Q: The target is LOT6, an NAD(P)H-dependent FMN reductase from Saccharomyces: MKVGIIMGSVRAKRVCPEIAAYVKRTIENSEELIDQKLKIQVVDLQQIALPLYEDDDELIPAQIKSVDEYADSKTRSWSRIVNALDIIVFVTPQYNWGYPAALKNAIDRLYHEWHGKPALVVSYGGHGGSKCNDQLQEVLHGLKMNVIGGVAVKIPVGTIPLPEDIVPQLSVHNEEILQLLASCIETTRNK

The starting nanobody, numbered sequentially along its chain, is: EVQLVESGGGLVQPGGSLRLSCAASGFTFSVFFMSWVRQAPGKGLEWVAVIRGNTGKIDYVDSVKGRFTISRDNAKKSLYLQMNSLRAEDTAVYYCARTVPGIPKPLRPRITVRGQGTLVTVSS

The predicted pose of the binder on its target:
């Protein structure tokens, strides 16, 4: 069973990798989930580098029935990455009351690949990114994903990397993350 | 199959005590937040209490603070509600529930699994 941690920030200087690493460690170190034999893939949208403007496609994503129908090679590669995931954990900052434009762009390039997949949202920011979390959950629901829920991670703003004394404090979110992931696993195994 | 089975309801006089139990099966009990929710006659569901998996962190609705105690035994896959100083307004069907936290927490946790309920009647 493959869990994808999608990092939604593409800024050069960003906290997102630290939050994704925390989420990954929390899953890997879980005694409660060790028997599930999860494989974790961290997906960095900065490295995927999807262009904002698509080439002229004859078909919109909702009309695409197979990967080979995407005209753009970066979109085909992106489709294959998402298709290989059983569970998706979105890790995203709150930017201007919402989630980053790069994340929306990645979401918008695909359609059927999202359908039925369990998802949870880990937002972060000075107030935990709760507005971003709510908005993204609504979008994912509209994509017919199985949205299990979200966790809002409060961090000090303006500090990159996170202060060393803050990183251990992230563990207050462990139980919420593990509960949501356990629900994703149940949904995947029951399909 | 995920199952939650409540027991321990009954008729009790005001000021009395009652202990509810819930037996869970079919899932990794220790990972999940567990709640008691209740439904008074003619009213909607009200969240009463939640207890976290391993940390045991607890929250209550204000109307039961100091009177009710939620607890769990992860080894026995069991959830409990000790209800003391019972009042007429505590009369309801009480449900054991597996819940996930909402955003913002914890105003209305979402119920993912619920039992059949056990009736508590507080009457003279």
């Amino acid at each position: 069973m493959k869990v994808g941690i999608i990092m939604g920030s593409v800024r050069a200087k960003r906290v997102c990798p630290e939050i994704a690493a925390y989420v990954k460690r929390t899953i890997e170190n879980s005694e409660e989930l060790i028997d599930q034999k999860l494989k974790i893939q961290v997906v960095d949208l900065q490295q995927i580098a999807l262009p904002l403007y698509e080439d002229d496609d004859e078909l919109i994503p909702a009309q695409i029935k197979s990967v080979d129908e995407y005209a753009d090679s970066k979109t085909r590669s992106w489709s294959r990455i998402v298709n290989a995931l059983d569970i998706i954990v979105f890790v995203t900052p709150q930017y201007n009351w919402g989630y980053p434009a790069a994340l929306k762009n990645a979401i918008d390039r695909l359609y059927h690949e999202w359908h039925g997949k369990p998802a949870l949202v880990v937002s972060y920011g000075g107030h935990g990114g709760s507005k971003c979390n709510d908005q993204l959950q609504e979008v994912l629901h509209g994509l017919k994903m199985n949205v299990i829920g979200g966790v809002a991670v409060k961090i000090p703003v303006g500090t990159i990397p996170l202060p060393e004394d803050i990183v251990p404090q992230l563990s207050v979110h462990n139980e919420e993350i593990l509960q949501l992931l356990a629900s994703c696993i149940e949904t995947t195994r029951n399909k | 199959e995920v199952q939650l089975v409540e027991s321990g309801g009954g008729l009790v006089q005001p000021g009395g005590s009652l202990r509810l139990s819930c037996a869970a099966s079919g899932f990794t009990f220790s990972v999940f937040f567990m709640s008691w929710v209740r439904q008074a006659p003619g009213k909607g569901l009200e969240w009463v209490a939640v207890i976290r998996g391993n940390t045991g962190k607890i929250d209550y609705v204000d109307s039961v603070k100091g009177r009710f105690t939620i607890s769990r035994d992860n080894a026995k896959k069991s959830l409990y509600l000790q209800m003391n100083s019972l009042r007429a307004e505590d009369t309801a069907v009480y449900y054991c529930a597996r819940t996930v936290p909402g955003i913002p927490k914890p105003l209305r946790p979402r119920i993912t699994v619920r039992g059949q309920g056990t009736l508590v009647t507080v009457s003279s």

A: Every structure here, and every verdict on whether binding rises, falls or holds, is computed rather than measured.

Q: What does I103K, in the nanobody's CDR3, do?

A: Predicted binding is reduced, so the starting sequence remains the working design. A hydrophobic side chain becomes long and positively charged, but neither version can be placed reliably on the target, so contacts cannot explain the result.

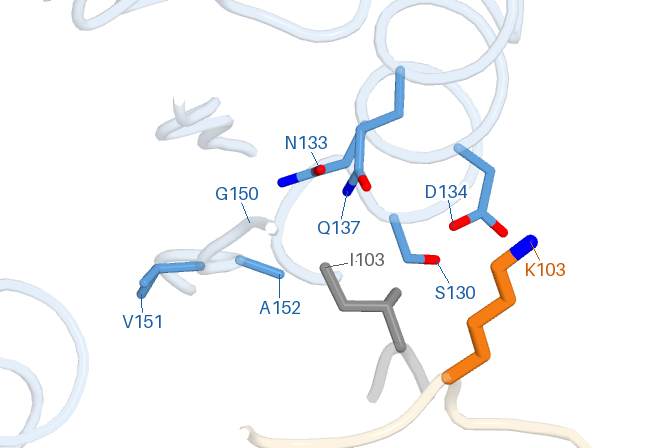
I103K is shown with the old side chain in gray, the new one in orange, and target residues including S130, N133 and G150 in blue. Throughout, dashed lines are the polar contacts of just the one model drawn; a bond that most other predictions lack is treated as absent in the text.

Q: And F33T, in CDR1?

A: It is predicted to weaken binding, and F33 stays. An aromatic ring gives way to a small polar side chain, which could cost packing surface, though the binding geometry is uncertain for both.

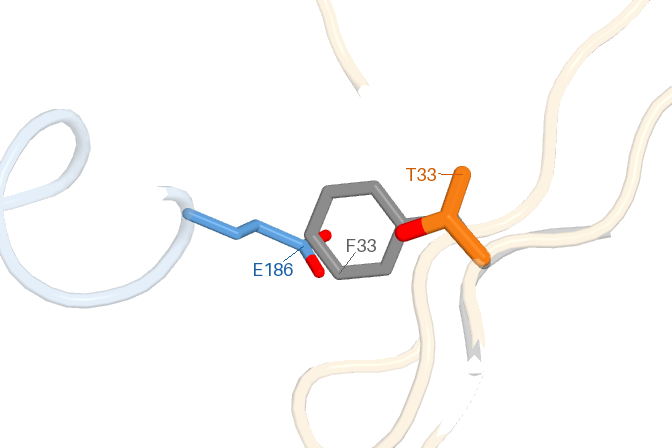
F33T is shown with target E186, the old binder laid onto the new pose.

Q: What about F33Q+R110Y?

A: This variant is predicted to bind more weakly and is set aside. CDR1 trades a ring for an amide, while CDR3 trades a positive charge for a ring. Their effects cannot be separated, and there are no dependable contacts to compare.

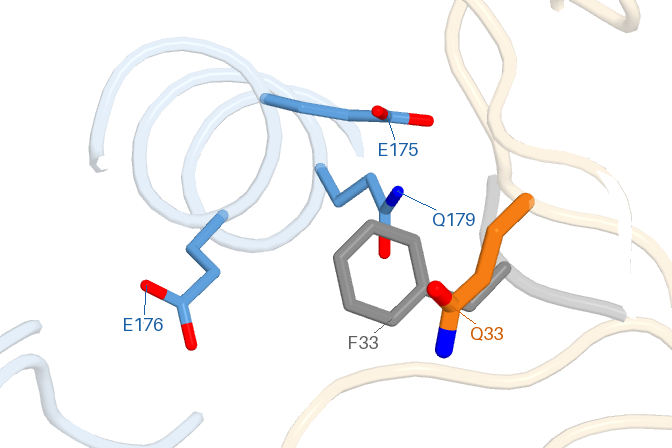
F33Q appears with target E175, E176 and Q179.

Q: How does F32W+T55Y fare?

A: Predicted binding is reduced, so neither mutation is kept. Both add aromatic bulk, in CDR1 and CDR2 respectively, but the modelled complex is too uncertain to show whether either crowds the target.

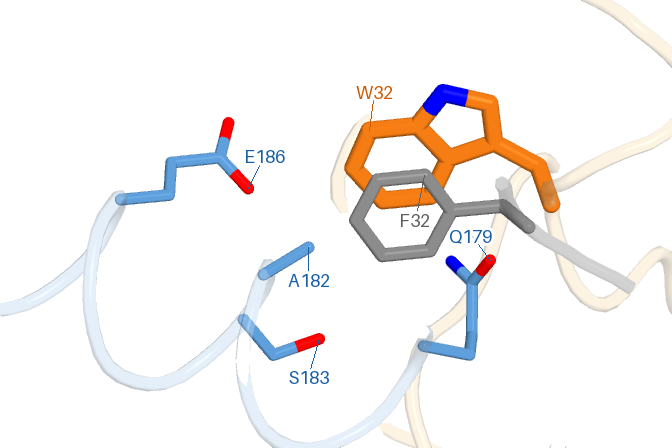
F32W is drawn with target Q179, A182, S183 and E186.

Q: What happens with R110E?

A: The nanobody is predicted to bind more weakly, and it keeps R110. The mutation reverses a charge in CDR3, but without a settled placement no target partner can be assigned to either residue.

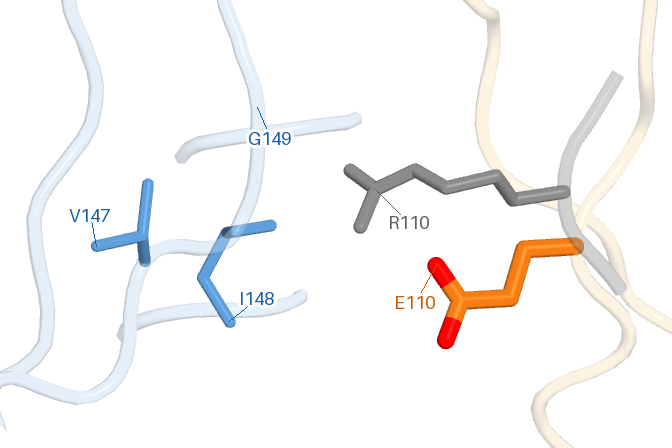
R110E is shown with target V147, I148 and G149.

Q: And with F33D+I103D?

A: The pair is predicted to weaken binding and is dropped. Two hydrophobic side chains become short acids, which are costly to bury. That may matter, though the structures are too doubtful to confirm it.

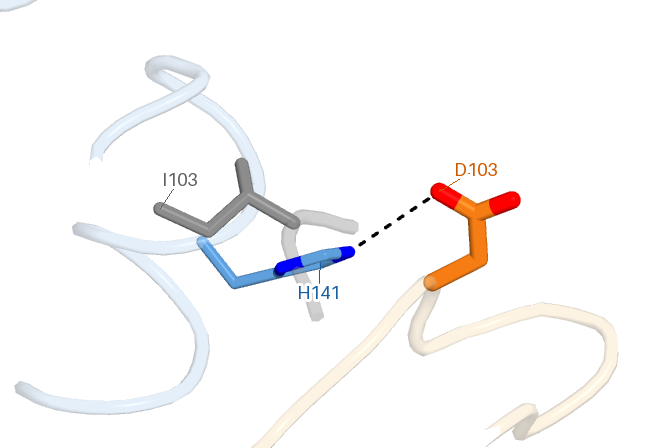
I103D is shown with target H141, the old binder laid onto the new pose.

Q: What does F32L give?

A: Reduced predicted binding, so F32 remains. Leucine preserves this CDR1 position's hydrophobic character but lacks the flat ring. Shape may therefore count, although there is still no trustworthy interface to inspect.

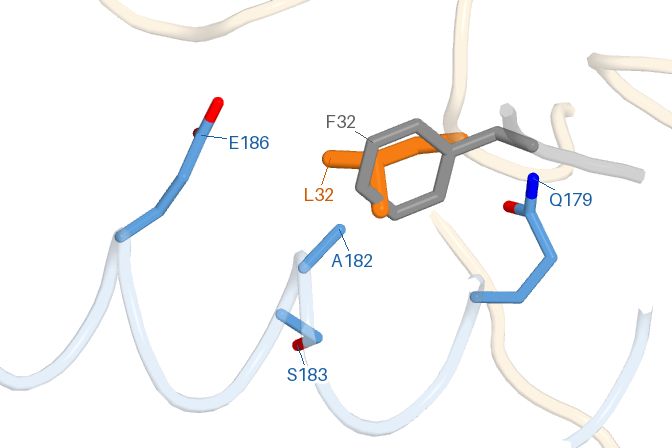
F32L appears with target Q179, A182, S183 and E186.

Q: How about F33N?

A: It is predicted to bind more weakly, leaving the working design as it is. Contacts remain uncertain, but asparagine and threonine each fall short as single replacements, suggesting that binder position 33 prefers something larger or less polar.

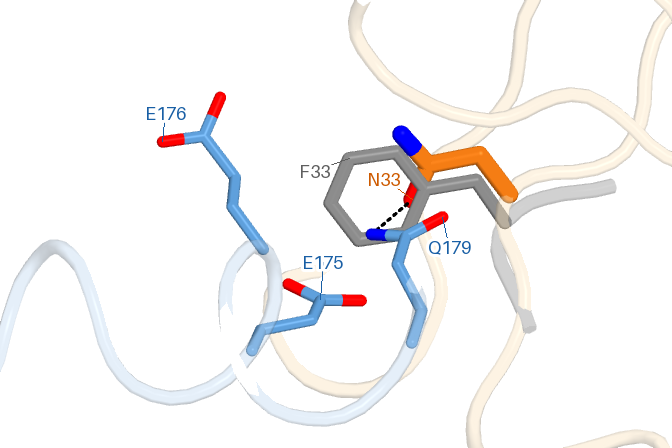
F33N is drawn with target E175, E176 and Q179.

Q: What comes of V100I, in CDR3?

A: Predicted binding is improved, and this becomes the working design. The nanobody now takes a well-defined position, with its I100 against target Q179 and L180. Isoleucine is one carbon larger than valine, and plausibly fills the space beside this helix better.

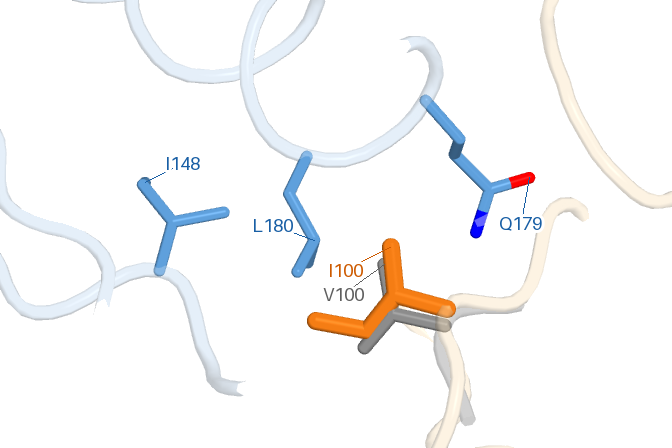
V100I is shown with target I148, Q179 and L180.

Q: On that background, what does V31L+P104R do?

A: It is predicted to strengthen binding, and both mutations are carried forward. In CDR1, V31 lies against target E32, L178 and A182, whereas L31 meets target E32 and L33. In CDR3, P104 only grazes target D134, while R104 packs against target K131 and D134 and forms a salt bridge with the latter. Binder F32 loses its contact with target S183. The new charge pair is an appealing explanation, but this step isolates neither mutation.

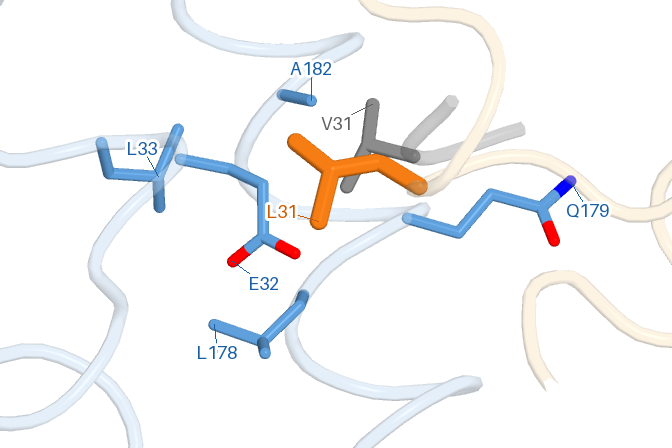
V31L appears with target E32, L33, L178, Q179 and A182.

Q: What about I103D by itself?

A: Predicted binding is reduced, so I103 stays. The isoleucine rests on target S130, N133, G150 and V151, while aspartate merely brushes target D134, Q137 and G150. It probably sacrifices nonpolar packing and brings a negative charge near the acidic D134. Binder I100 and P101 gain contacts with target Q179 and E176 respectively, but these do not compensate.

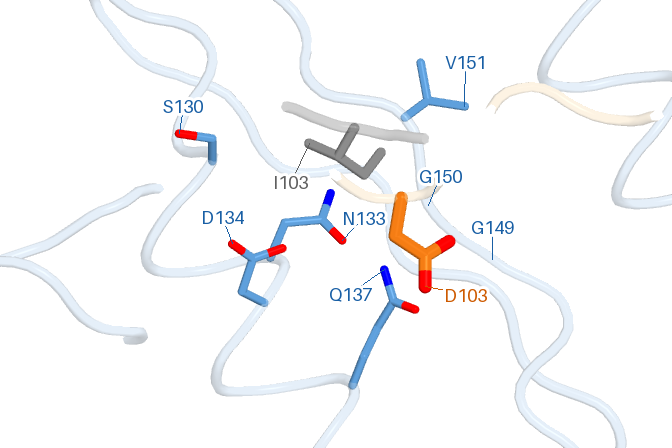
I103D is drawn with target residues including S130, N133, D134, Q137 and G150.

Q: And T99V, also in CDR3?

A: This variant is predicted to bind more tightly and becomes the working design. Threonine and valine are similar in shape, and both make a backbone hydrogen bond to target Q179. The gains lie elsewhere: binder L31 now touches target A182, and binder F32 regains target S183. Replacing a hydroxyl with a methyl may act indirectly, by adjusting how the loops sit.

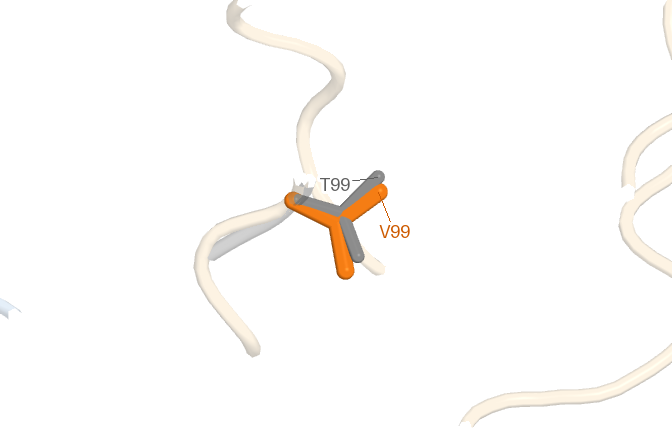
T99V is shown with no target residue close enough to be drawn.

Q: How does T55R+I100V compare?

A: Predicted binding is reduced, and the pair is not adopted. Binder T55 packs against target E175 and hydrogen-bonds to it through both side chain and backbone, whereas R55 keeps only the backbone bond. Binder V100 still touches target L180, as I100 does. Packing is also lost between binder L31 and target A182, and between binder R52 and target E175. The earlier V100I result suggests that the smaller valine contributes, but arginine's share is unknown.

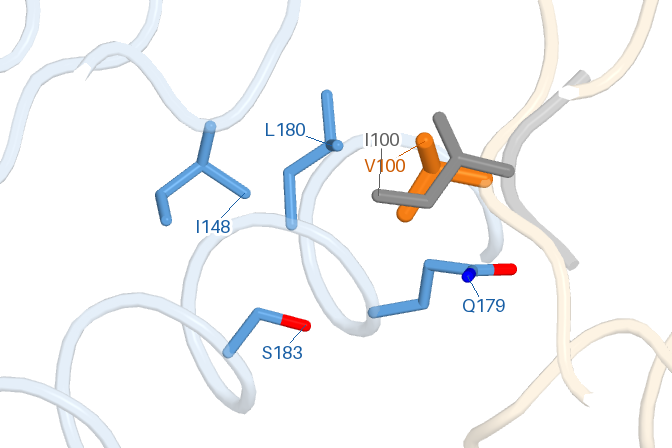
I100V appears with target I148, Q179, L180 and S183.

Q: What is the effect of L31R+G53P?

A: The variant is predicted to bind far more weakly and is discarded. In the working design, L31 nestles against target E32, L33 and A182, and G53 in CDR2 lightly touches target E175. With the mutations, the nanobody no longer has a reliable placement. A charge may suit that partly nonpolar patch poorly, or proline may distort CDR2 where glycine allows freedom.

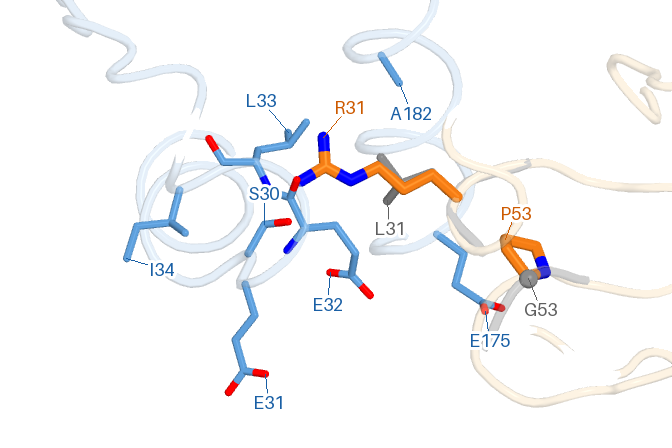
L31R+G53P is laid onto the earlier design's pose, with target residues including E32, L33, E175 and A182.

Q: And L31S+F33Q?

A: Predicted binding is greatly reduced, so the working design stands. Besides shrinking the leucine, this step removes the ring of binder F33, a residue that lies across target E175, E176 and Q179 and makes a backbone hydrogen bond to Q179. The variant's binding geometry is unresolved. Loss of CDR1 packing is a likely cause, though it cannot be divided between the mutations.

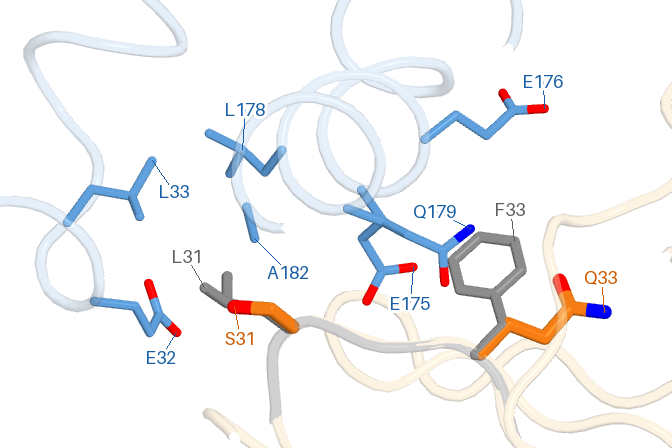
L31S+F33Q is laid onto the earlier design's pose, with target residues including E32, L33, E175, E176 and Q179.

Q: What does T55R+P109G do?

A: It is predicted to strengthen binding, and both mutations join the working design. Where binder T55 engages only target E175, R55 now packs against target V172 and E175 and hydrogen-bonds to the backbone of target S171 and V172. Binder R52 gains a salt bridge to target E176 while losing its packing on E175. Binder L31 shifts from target A182 to L178, binder P101 gains target E176, and binder F32 loses target S183.

Neither proline nor glycine at CDR3 position 109 touches the target consistently, so any effect there is probably through loop shape or flexibility. Since T55R also appears in a variant with reduced predicted binding, its value may depend on its company, and neither mutation can take sole credit.

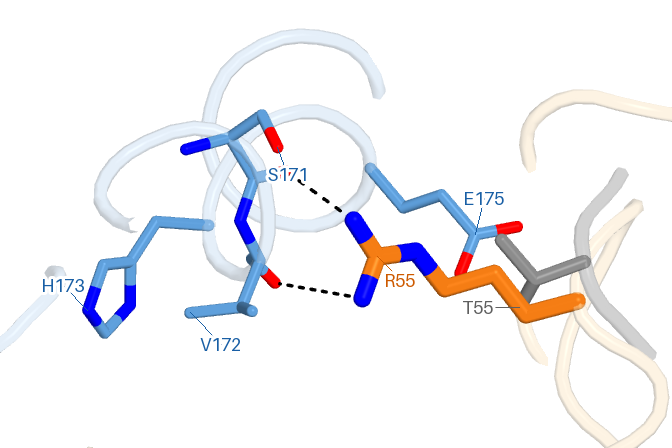
T55R is drawn with target S171, V172, H173 and E175.

Q: Which design ranks highest overall?

A: The one carrying V31L+T55R+T99V+V100I+P104R+P109G, which has a confidently modelled interface and is predicted to bind far more tightly than the start. Its sequence is: EVQLVESGGGLVQPGGSLRLSCAASGFTFSLFFMSWVRQAPGKGLEWVAVIRGNRGKIDYVDSVKGRFTISRDNAKKSLYLQMNSLRAEDTAVYYCARVIPGIRKPLRGRITVRGQGTLVTVSS

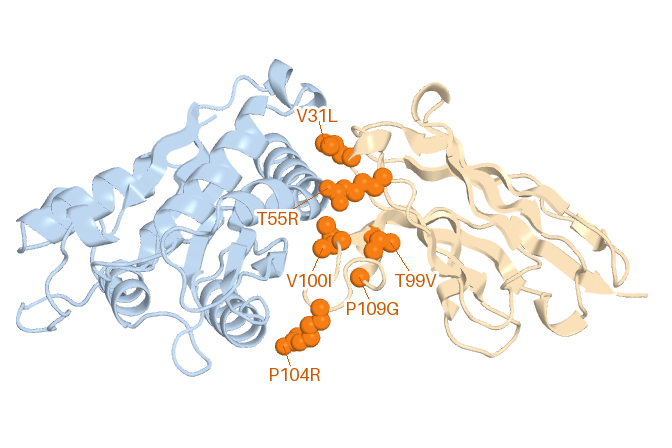
The whole final complex shows the target in pale blue and the binder in pale orange, with side chains that differ from the start as orange spheres.

Q: So what does this target want from a binder?

A: The predictions favor hydrophobic and aromatic side chains along the target's helical stretch from E175 to A182. Binder F32 and F33 supply rings, L31 spans target E32 and L178, and I100 covers target L180, where isoleucine outranks valine. Binder I103 packs into a second patch, formed by target S130, N133, G150 and A152. Valine is preferred over threonine at binder position 99, apparently in a supporting role.

Around that packing, they favor arginines facing acids or backbone groups. Binder R52 pairs with target E175 and E176, R98 with target E186, and R104 with target D134, despite the like charge of target K131 nearby. Binder R55 reaches the target backbone at S171 and V172, and binder R110 does so at I148.

They disfavor small polar residues at binder position 33, either charge at 103, leucine at 32 and glutamate at 110. Arginine or serine at binder position 31 and proline at 53 also look risky, although that evidence comes only from paired mutations.